Mutations at an antibody's interface with an acyl carrier protein

The target is an acyl carrier protein from Actinomycetes, a small helical protein of the kind that ferries growing acyl chains between enzymes. The binder is an antibody Fv, made of a VH and a VL domain. Structures and outcomes alike are computed, not measured: each call on binding comes from how a structure prediction model judges the interface. Residues are numbered sequentially along each chain.

Target sequence: MKVDEELVRILVDDLDLDEAAVRPEHSLEDAGLDSLSIVELSVSLSSQLGVEISEEDLVSAATVGDIDRMVAERRGNGPTRP

Starting design: VH: QVQLQQSGPELEKPGASVKISCKASGYTSKRSASNWVKQSHGKSLEWIGLIFPKTGYGSYNQKFRGKATLTVDKSSSTAYMDLLSLTSEDSAVYFCARMEGNSLSMDYWGSGTPVTVSS VL: DIELTQSPAIMSASPGEKVTMTCSASSSISEVHWYQQKSGTSPKRWIYDTSNLASGVPGRFSGSGSGNSYSLTISSVEAEDDATYYCQQFRNQTVTFGSGTKVEIK

This is the structural model for those sequences.
């Protein structure tokens, strides 16, 4: 139902994405992610959350919700997909 | 037009450290990252790392972890690189370059800062 | 870790000749970018996203390739093309530059 609050903060505050566009059903393009922002996301996840996800894996995600699941899996938390 | 102004030449002794700067002017609002590149005399280009100006997070070539530290001062549009524990192998020209957000190519380069480490 | 190998390391050409240089990647990559560096100066972006010429680059330059193999071609070299050319890629948060191809115009 909702993207994790820590991930939303990275996407909105650090990457300057529009909060309205950061929804689990939105594609990466619809959320406003470009090549450099995906690199920055990968770096921010490692630096802030200790989560290692490559930009190759991030670009394979169809939606923001897929990224949220990737983050949850790497932290050892099961996904909370609605 | 974007311009990257780098600080002047440095002459240092082994074991010292140095901090060099790269001031950007003419910037657009487009997303970018600051990169640093080493070129020893007569040698190829060697990537050191990059830093994102808003967050200060970065990524480093493993070879330069512990040797180089990248920082930014957003209020002055200036990127910095500290080189620690200098040896003669650190003698080189150091370039800053702007990485453009769509292609991830380096569309603008500074003029380079020569660093010479004497024995 | 991606390595980029450029060949030849050095080449000579006379004005009007066609030259081609290659950039070989140790594993498959999506794109390369090319930079021109004249002696004593900074590199300049020359070709980006494999085949797009940077602003002000003469039309005699072209880039091509995919996967592991990329090339830069000059259809008819001129004296001003005397420089070293570097390829560059980005993958997994890191940048790699090629070893460079030095073009000497006689």
């Amino acid at each position: 139902m909702k993207v994790d609050e820590e991930l939303v903060r990275i996407l909105v505050d650090d990457l300057d994405l529009d909060e309205a566009a950061v929804r689990p059903e939105h594609s990466l393009e619809d959320a406003g992610l470009d090549s450099l922002s995906i690199v920055e996301l990968s770096v921010s996840l490692s630096s802030q959350l200790g989560v290692e996800i490559s930009e190759e894996d991030l670009v394979s995600a169809a939606t923001v919700g897929d990224i949220d699941r990737m983050v949850a899996e790497r932290r050892g938390n099961g996904p909370t997909r609605p | 037009q974007v311009q990257l102004q780098q600080s002047g030449p440095e002459l240092e002794k082994p074991g010292a450290s140095v901090k060099i700067s790269c001031k950007a002017s003419g910037y657009t609002s487009k997303r970018s990252a600051s990169n640093w590149v080493k070129q020893s005399h007569g040698k190829s280009l060697e990537w050191i790392g990059l830093i994102f100006p808003k967050t200060g997070y970065g990524s480093y070539n493993q070879k330069f972890r512990g040797k180089a530290t990248l920082t930014v001062d957003k209020s002055s549009s200036t990127a910095y690189m500290d080189l620690l524990s200098l040896t003669s192998e650190d003698s080189a020209v150091y370039f800053c370059a702007r990485m453009e957000g769509n292609s991830l190519s380096m569309d603008y380069w500074g003029s380079g800062t020569p660093v010479t480490v004497s024995s | 870790d991606i390595e980029l190998t450029q060949s030849p390391a050095i080449m000579s050409a006379s004005p009007g000749e066609k030259v081609t240089m290659t950039c070989s990647a140790s594993s498959s990559i999506s794109e390369v970018h090319w930079y021109q560096q004249k002696s004593g100066t900074s590199p300049k972006r020359w070709i980006y996203d494999t085949s797009n010429l940077a602003s002000g680059v003469p039309g005699r330059f072209s880039g091509s390739g995919s996967g592991n193999s990329y090339s830069l071609t000059i259809s008819s070299v001129e004296a001003e093309d005397d420089a070293t050319y570097y390829c560059q890629q980005f993958r997994n948060q890191t940048v790699t530059f090629g070893s460079g191809t030095k073009v000497e115009i006689k």

In the starting model, the antibody sits across a strongly acidic face of the target, made of helical stretches and the loops beside them. VH does most of the work. In CDR-H1, R31 forms salt bridges with target D34 and E40, and A33 rests on L36. In CDR-H2, F52 covers L36, V39, E40 and V43, while K54 pairs with D16 and its side chain hydrogen-bonds to the backbone of D13. In CDR-H3, L104 lies on S35 and L36. VL contributes through CDR-L3, where F90 touches V39, R91 forms a salt bridge with E56, and N92 and Q93 reach E55 through their backbones. This design is the first running best.

Trial 1 is the VH mutation T55->D, in CDR-H2. Were the binder to take on T55->D, the predicted result would be a loss of binding. T55 rests on target D14 and hydrogen-bonds to E40. D55 instead places a negative charge close to both acids, and repulsion is the likely reason for the loss. Nearby, K54 also gives up its bond to the D13 backbone. The starting design stays the running best.

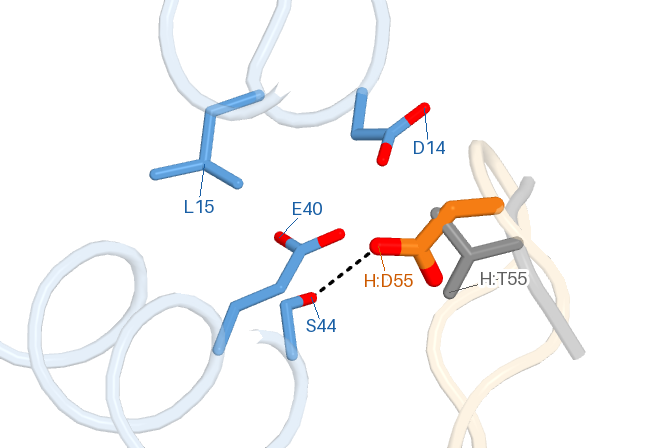
VH T55->D, with the old side chain in gray, the new one in orange and target residues D14, L15, E40 and S44 in blue. In every panel, a dashed line is a polar contact in that particular model; the text counts only contacts that most of the models share.

Trial 2 is the VL mutation N92->M, in CDR-L3. Should N92->M be adopted, the target is predicted to be held about equally tightly. N92 meets target E55 through its backbone, and M92 keeps that bond while its side chain adds contact with S54. Since the main contact here is made by the backbone, the side chain may matter little. The running best is unchanged.

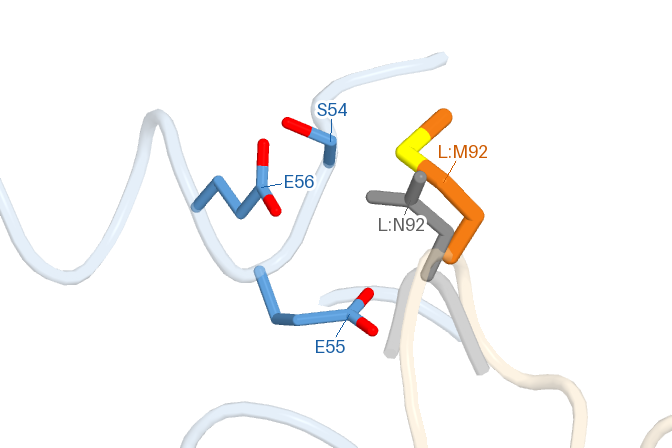
VL N92->M beside target residues S54, E55 and E56.

Trial 3 combines VH R31->T/F52->Y/L104->P with VL R91->F. Variant R31->T/F52->Y/L104->P/R91->F is annotated as strongly affinity-lowering, a prediction like the others. The model cannot place this binder reliably, so no new contacts can be read. What is at stake is clear from the running best: the salt bridges of R31 to target D34 and E40 and of R91 to E56, and the nonpolar cover that F52 and L104 give L36. Losing two positive charges against an acidic surface may contribute, but the four mutations cannot be separated. The starting design remains the running best.

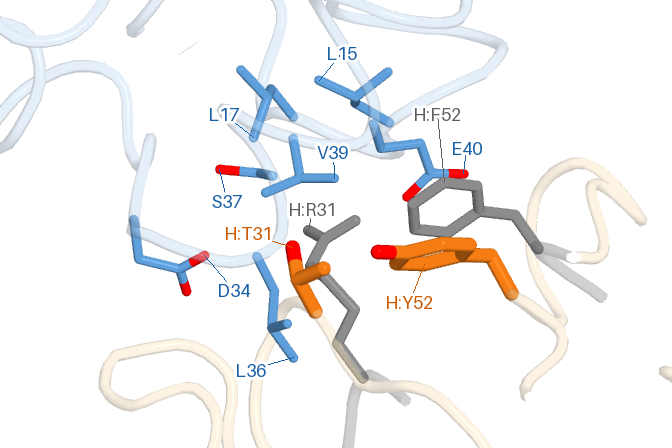
VH R31->T and F52->Y near target residues L15, L17, D34, L36, S37, V39 and E40.

Trial 4 pairs VH F52->Y, in CDR-H2, with VL Q93->D, in CDR-L3. F52->Y/Q93->D likely makes the binder, relative to the running best, a much looser one by the model's estimate. Again the placement is too uncertain to show what the new residues touch. Before the change, F52 covers target L36, V39, E40 and V43, while Q93 hydrogen-bonds to S42, touches V43 and meets E55 through its backbone. An added acid near E55 is a plausible handicap, though the blame cannot be divided. Neither mutation is kept.

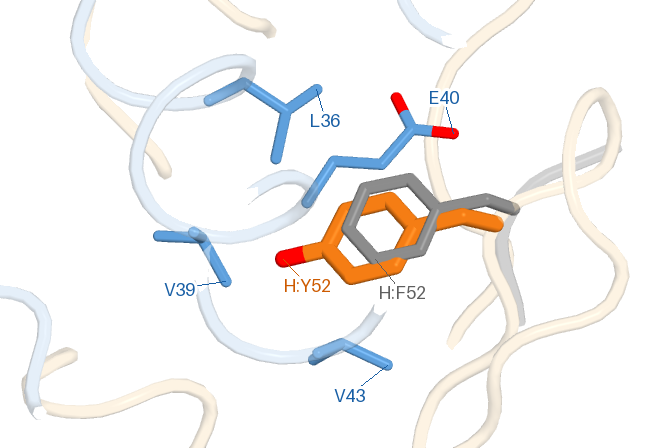
VH F52->Y, laid onto the earlier design's pose, with target residues L36, V39, E40 and V43.

Trial 5 pairs VH F52->A with VL F90->I. In the model, F52->A/F90->I renders the binder less sticky toward the target. A52 reaches only target E40, losing L36, V39 and V43, and I90 has no lasting contact where F90 touched V39. VL Q93 picks up V39, but VH K54 loses the D13 backbone. The likeliest reason is lost nonpolar contact, with both mutations implicated. The running best stands.

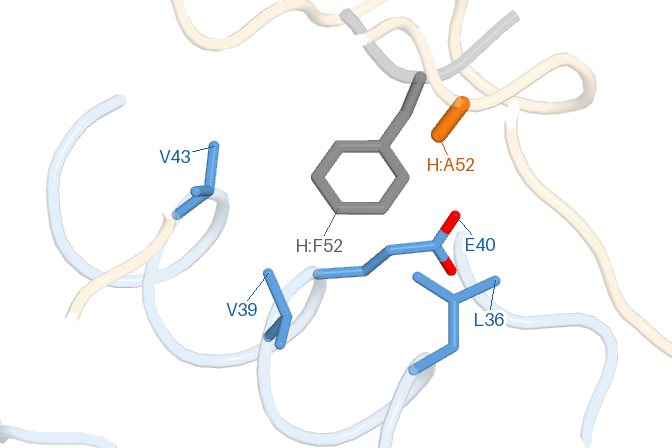
VH F52->A with target residues L36, V39, E40 and V43.

Trial 6 changes four VH residues: F52->Y/Y57->F/G58->I in CDR-H2 and L104->F in CDR-H3. Were the binder to take on F52->Y/Y57->F/G58->I/L104->F, the predicted result would be a large loss of binding. In the running best, Y57 lies on target S47 and Q48, G58 only grazes V43, and L104 covers S35 and L36 alongside F52's broader patch. The model finds no dependable placement for the variant, so its contacts cannot explain the loss or single out a mutation. The starting design carries on.

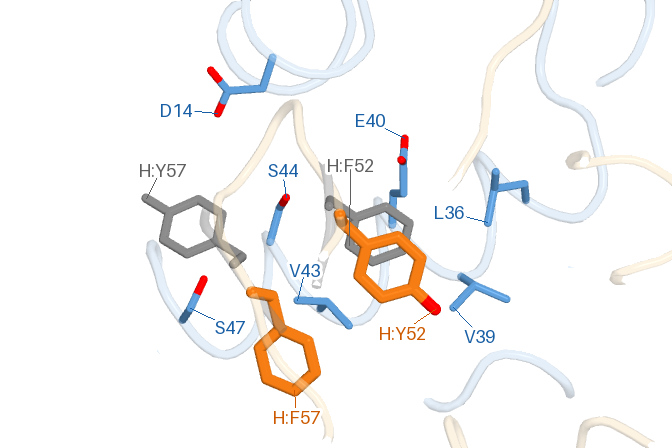
VH F52->Y and Y57->F near target residues D14, L36, V39, E40, V43, S44 and S47.

Trial 7 is VH G101->M/N102->H, in CDR-H3. Should G101->M/N102->H be adopted, the target is predicted to be held more weakly. G101 shares a backbone-to-backbone hydrogen bond with target L36; M101 loses it and merely grazes that residue. N102 makes slight contact with D34 and S35, and H102 makes none that lasts. L104 gains V39, but R31 no longer rests on L36. The missing backbone bond probably matters, though the two mutations were not tested apart. The running best does not change.

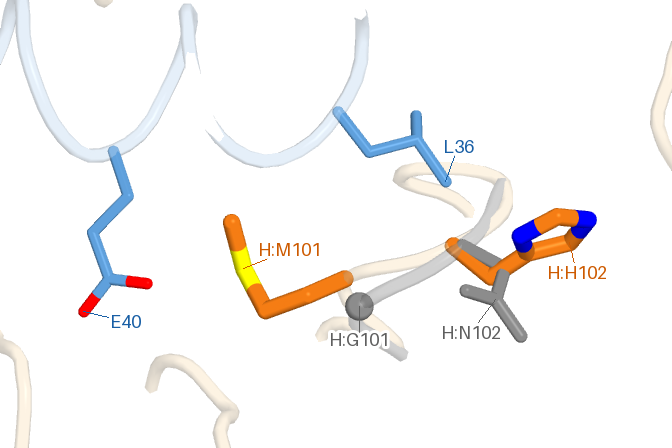
VH G101->M and N102->H, with the old binder laid onto the new pose and target residues L36 and E40 shown.

Trial 8 is the VL mutation Q93->K, in CDR-L3. Variant Q93->K is annotated as affinity-enhancing, again by prediction. K93 gives up the hydrogen bond to target S42 but rests on S42 and V43, keeps its backbone bond to E55 and forms a salt bridge with E52. VH M99 also settles against L36. A positive charge facing an acidic loop is the likely source of the gain. Q93->K is carried forward, and the design bearing it becomes the running best.

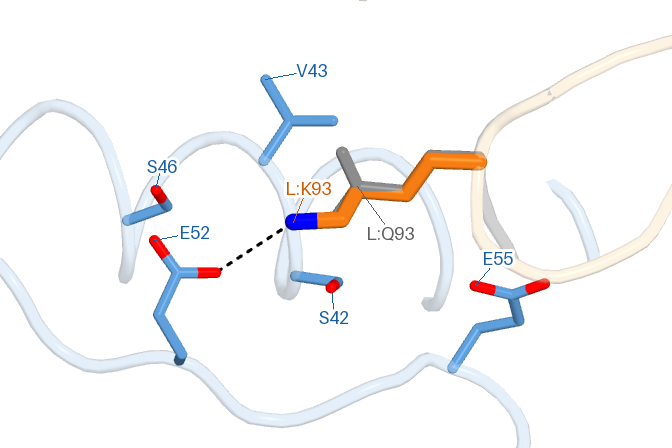
VL Q93->K with target residues S42, V43, S46, E52 and E55.

Trial 9 is the VL mutation F90->Y, in CDR-L3. F90->Y likely makes the binder, relative to the running best, neither tighter nor looser in the model's view. Y90 keeps F90's contacts with target V39 and E55 and adds a hydrogen bond to E55. The side chain of N92 also bonds to the E55 backbone, while R91 loses its packing against E56. These small shifts may simply offset one another. F90 stays in the running best.

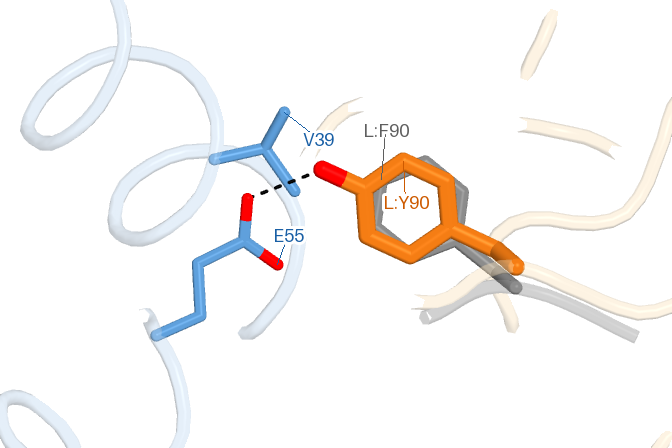
VL F90->Y beside target residues V39 and E55.

Trial 10 is VH Y57->N/G58->T, in CDR-H2. In the model, Y57->N/G58->T renders the binder about as sticky toward the target as before. N57 trades Y57's contacts with target S47 and Q48 for V43 and a hydrogen bond to S44, and T58 grazes V43 just as G58 did. T55 gains a bond to E40, but R31 loses its salt bridge there, F52 leaves V43 and M99 leaves L36. New polar contacts may roughly repay what is lost. The running best is retained.

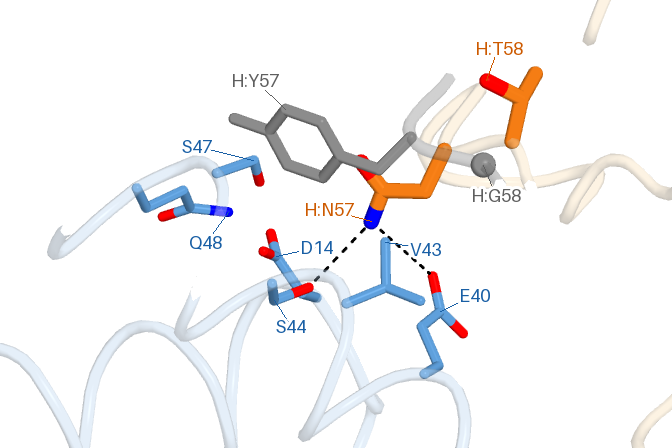
VH Y57->N and G58->T near target residues D14, E40, V43, S44, S47 and Q48.

Trial 11 is the VH mutation F52->H, in CDR-H2. Were the binder to take on F52->H, the predicted result would be a loss of binding. H52 touches only target E40, where F52 also covers L36, V39 and V43. T55 makes several new contacts with E40, yet K54 loses the D13 backbone, M99 leaves L36 and VL R91 no longer rests on E56. A smaller, more polar ring is probably a poor substitute over this nonpolar patch. F52 remains.

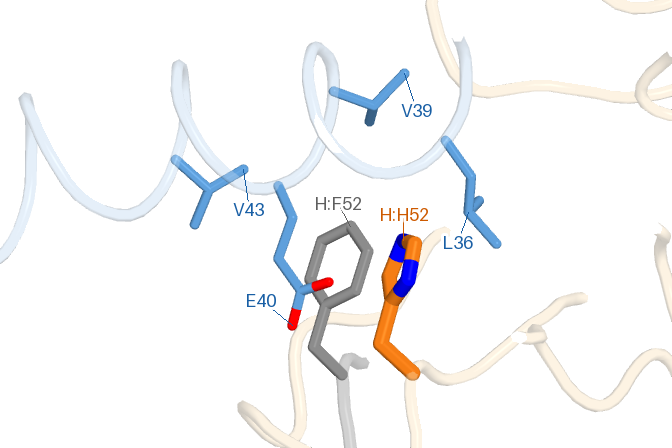
VH F52->H with target residues L36, V39, E40 and V43.

Trial 12 combines VH A33->L/F52->W with VL F90->Y/N92->D. Should A33->L/F52->W/F90->Y/N92->D be adopted, the target is predicted to be held far more weakly. The variant has no trustworthy placement. It alters A33's contact with target L36, F52's wide nonpolar patch, and the CDR-L3 stretch beside V39 and E55. F90->Y was neutral alone, so the trouble more likely involves the others; D92 would put an acid next to E55, one possible reason. The running best holds.

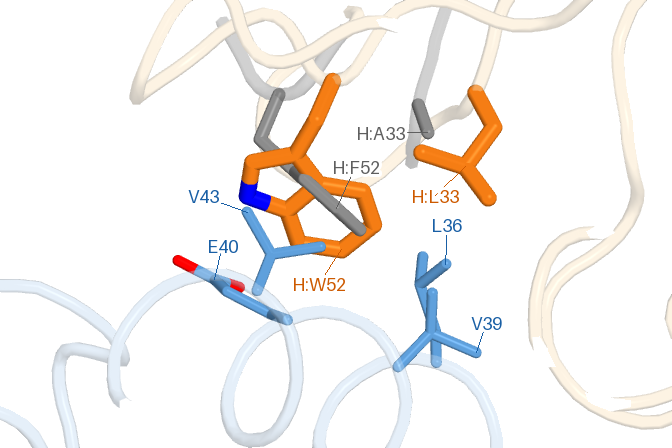
VH F52->W and A33->L near target residues L36, V39, E40 and V43.

Trial 13 changes VH alone, with R31->Y/F52->Y/Y57->A/L104->H. Variant R31->Y/F52->Y/Y57->A/L104->H is annotated as strongly affinity-lowering in the computed ranking. With no reliable placement, only the old roles can be described: R31 pairs with target D34 and E40, F52 and L104 cover L36, and Y57 lies on S47 and Q48. Removing the positive charge of R31 may hurt, but the mutations cannot be told apart. None is carried forward.

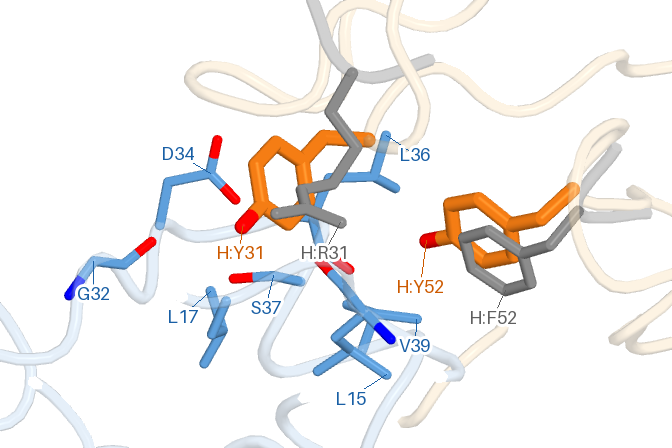
VH R31->Y and F52->Y, laid onto the earlier design's pose, with target residues L15, L17, G32, D34, L36, S37 and V39.

Trial 14 is the VH mutation G101->P, in CDR-H3. G101->P likely makes the binder, relative to the running best, neither tighter nor looser, as far as the model can tell. P101 preserves the backbone-to-backbone bond with target L36 and adds side-chain contact there, while A33 loses its own contact with L36. One nonpolar contact seems to replace another. G101 stays in the running best.

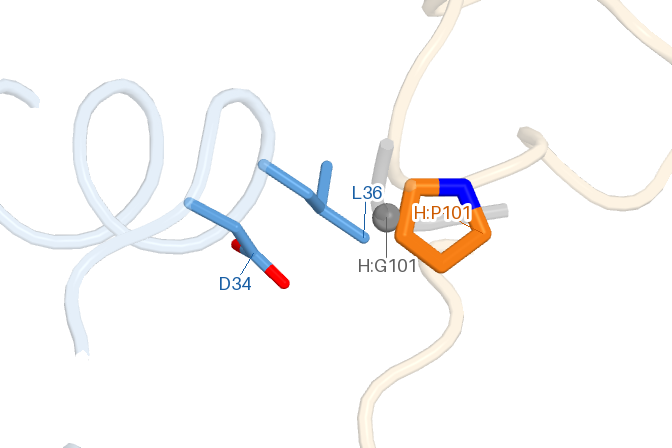
VH G101->P beside target residues D34 and L36.

Trial 15 is VH Y57->L/G101->K, joining CDR-H2 and CDR-H3. In the model, Y57->L/G101->K renders the binder stickier toward the target. L57 keeps Y57's contacts with target S47 and Q48 and adds S44. K101 retains the backbone bond with L36 and lies against both L36 and D34. T55 regains its bond to E40, although R31 loses the L15 backbone and F52 leaves V43. A positive charge near D34 may help, but the two mutations share any credit. Both are carried forward in a new running best.

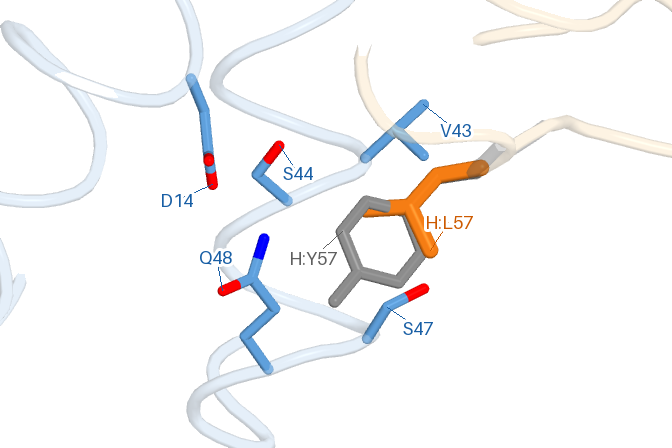
VH Y57->L with target residues D14, V43, S44, S47 and Q48.

Trial 16 is the VL mutation K93->Y, at the CDR-L3 position already changed from Q. Were the binder to take on K93->Y, the predicted result would be a loss of binding. Y93 still rests on target S42 and V43 and keeps the backbone bond to E55, but it has no charge to pair with E52. VH L57 also leaves S47. The lost salt bridge is the likeliest cause. K93 stays.

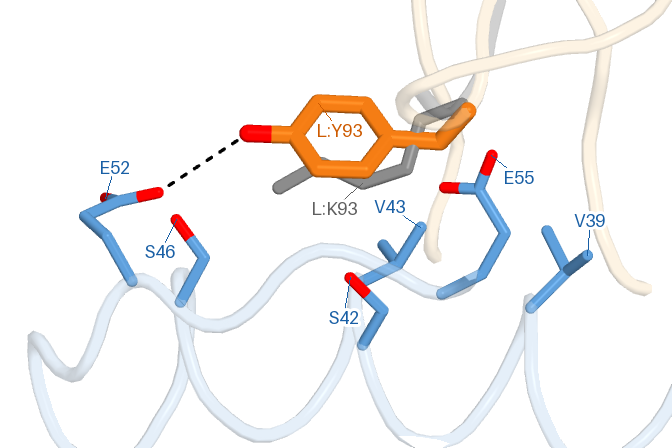
VL K93->Y near target residues V39, S42, V43, S46, E52 and E55.

Trial 17 combines VH A33->P with VL F90->L/R91->S/T94->V. Should A33->P/F90->L/R91->S/T94->V be adopted, the target is predicted to be held more tightly. P33 keeps A33's contact with target L36. L90 only grazes V39, E55 and E56; S91 replaces R91's salt bridge to E56 with a hydrogen bond; and position 94 has no lasting contact before or after. N92 gains S54 and a backbone bond to E56, and F52 regains V43, while T55 loses E40, M99 loses L36 and K101 moves off D34. These mixed changes do not clearly explain the gain, and no single mutation can claim it. All four are carried forward.

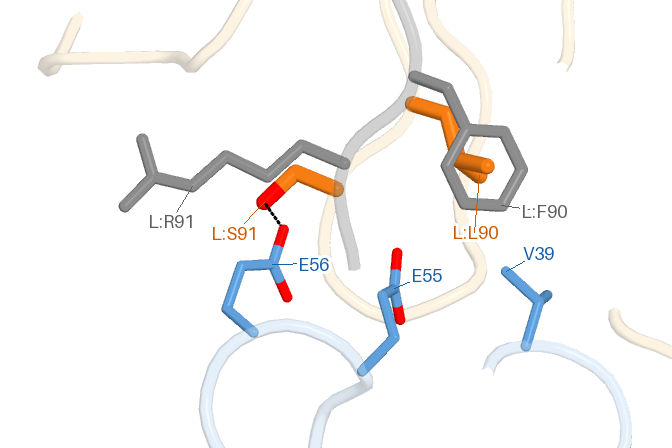
VL F90->L and R91->S with target residues V39, E55 and E56.

This running best is the overall best. It carries A33->P/Y57->L/G101->K in VH and F90->L/R91->S/Q93->K/T94->V in VL, and is predicted to bind far better than the starting design, with a confidently modelled interface.

Final design: VH: QVQLQQSGPELEKPGASVKISCKASGYTSKRSPSNWVKQSHGKSLEWIGLIFPKTGLGSYNQKFRGKATLTVDKSSSTAYMDLLSLTSEDSAVYFCARMEKNSLSMDYWGSGTPVTVSS VL: DIELTQSPAIMSASPGEKVTMTCSASSSISEVHWYQQKSGTSPKRWIYDTSNLASGVPGRFSGSGSGNSYSLTISSVEAEDDATYYCQQLSNKVVTFGSGTKVEIK

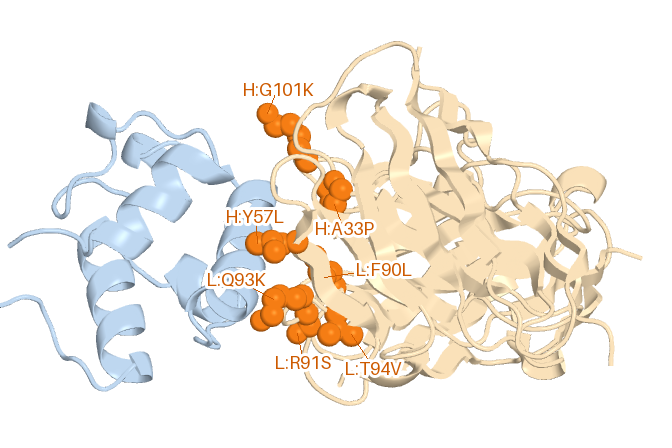
The whole final complex, with the target in pale blue, the binder in pale orange and the side chains that differ from the start as orange spheres.

What the predictions favor is a binder that covers a small nonpolar patch and answers the acids around it. VH F52 anchors the patch of L36, V39 and V43: H alone and A in a pair are predicted to weaken binding, and Y and W appear only in combinations that fare far worse. L104 supports it on L36, and its replacements P, F and H likewise appear only in such combinations. At VH 57, L does well alongside K101, over S44, S47 and Q48.

Positive charge suits the rim. VL K93, facing E52, has the clearest support, since Q and Y at that position are both predicted to be weaker. VH K54, never varied, pairs with D16 and holds the D13 backbone, a bond missing from several weaker variants. VH K101 pairs with D34 in the final model, though its benefit was seen only together with L57. Not every charge is needed: VL R91 gives way to S within a favorable combination.

VL 92 works largely through its backbone and tolerates M, and VL 90 accepts Y without penalty. The thing to avoid is added acid. D at VH 55 is predicted to weaken binding by itself, and D at VL 92 or 93 appears only in combinations that fare far worse.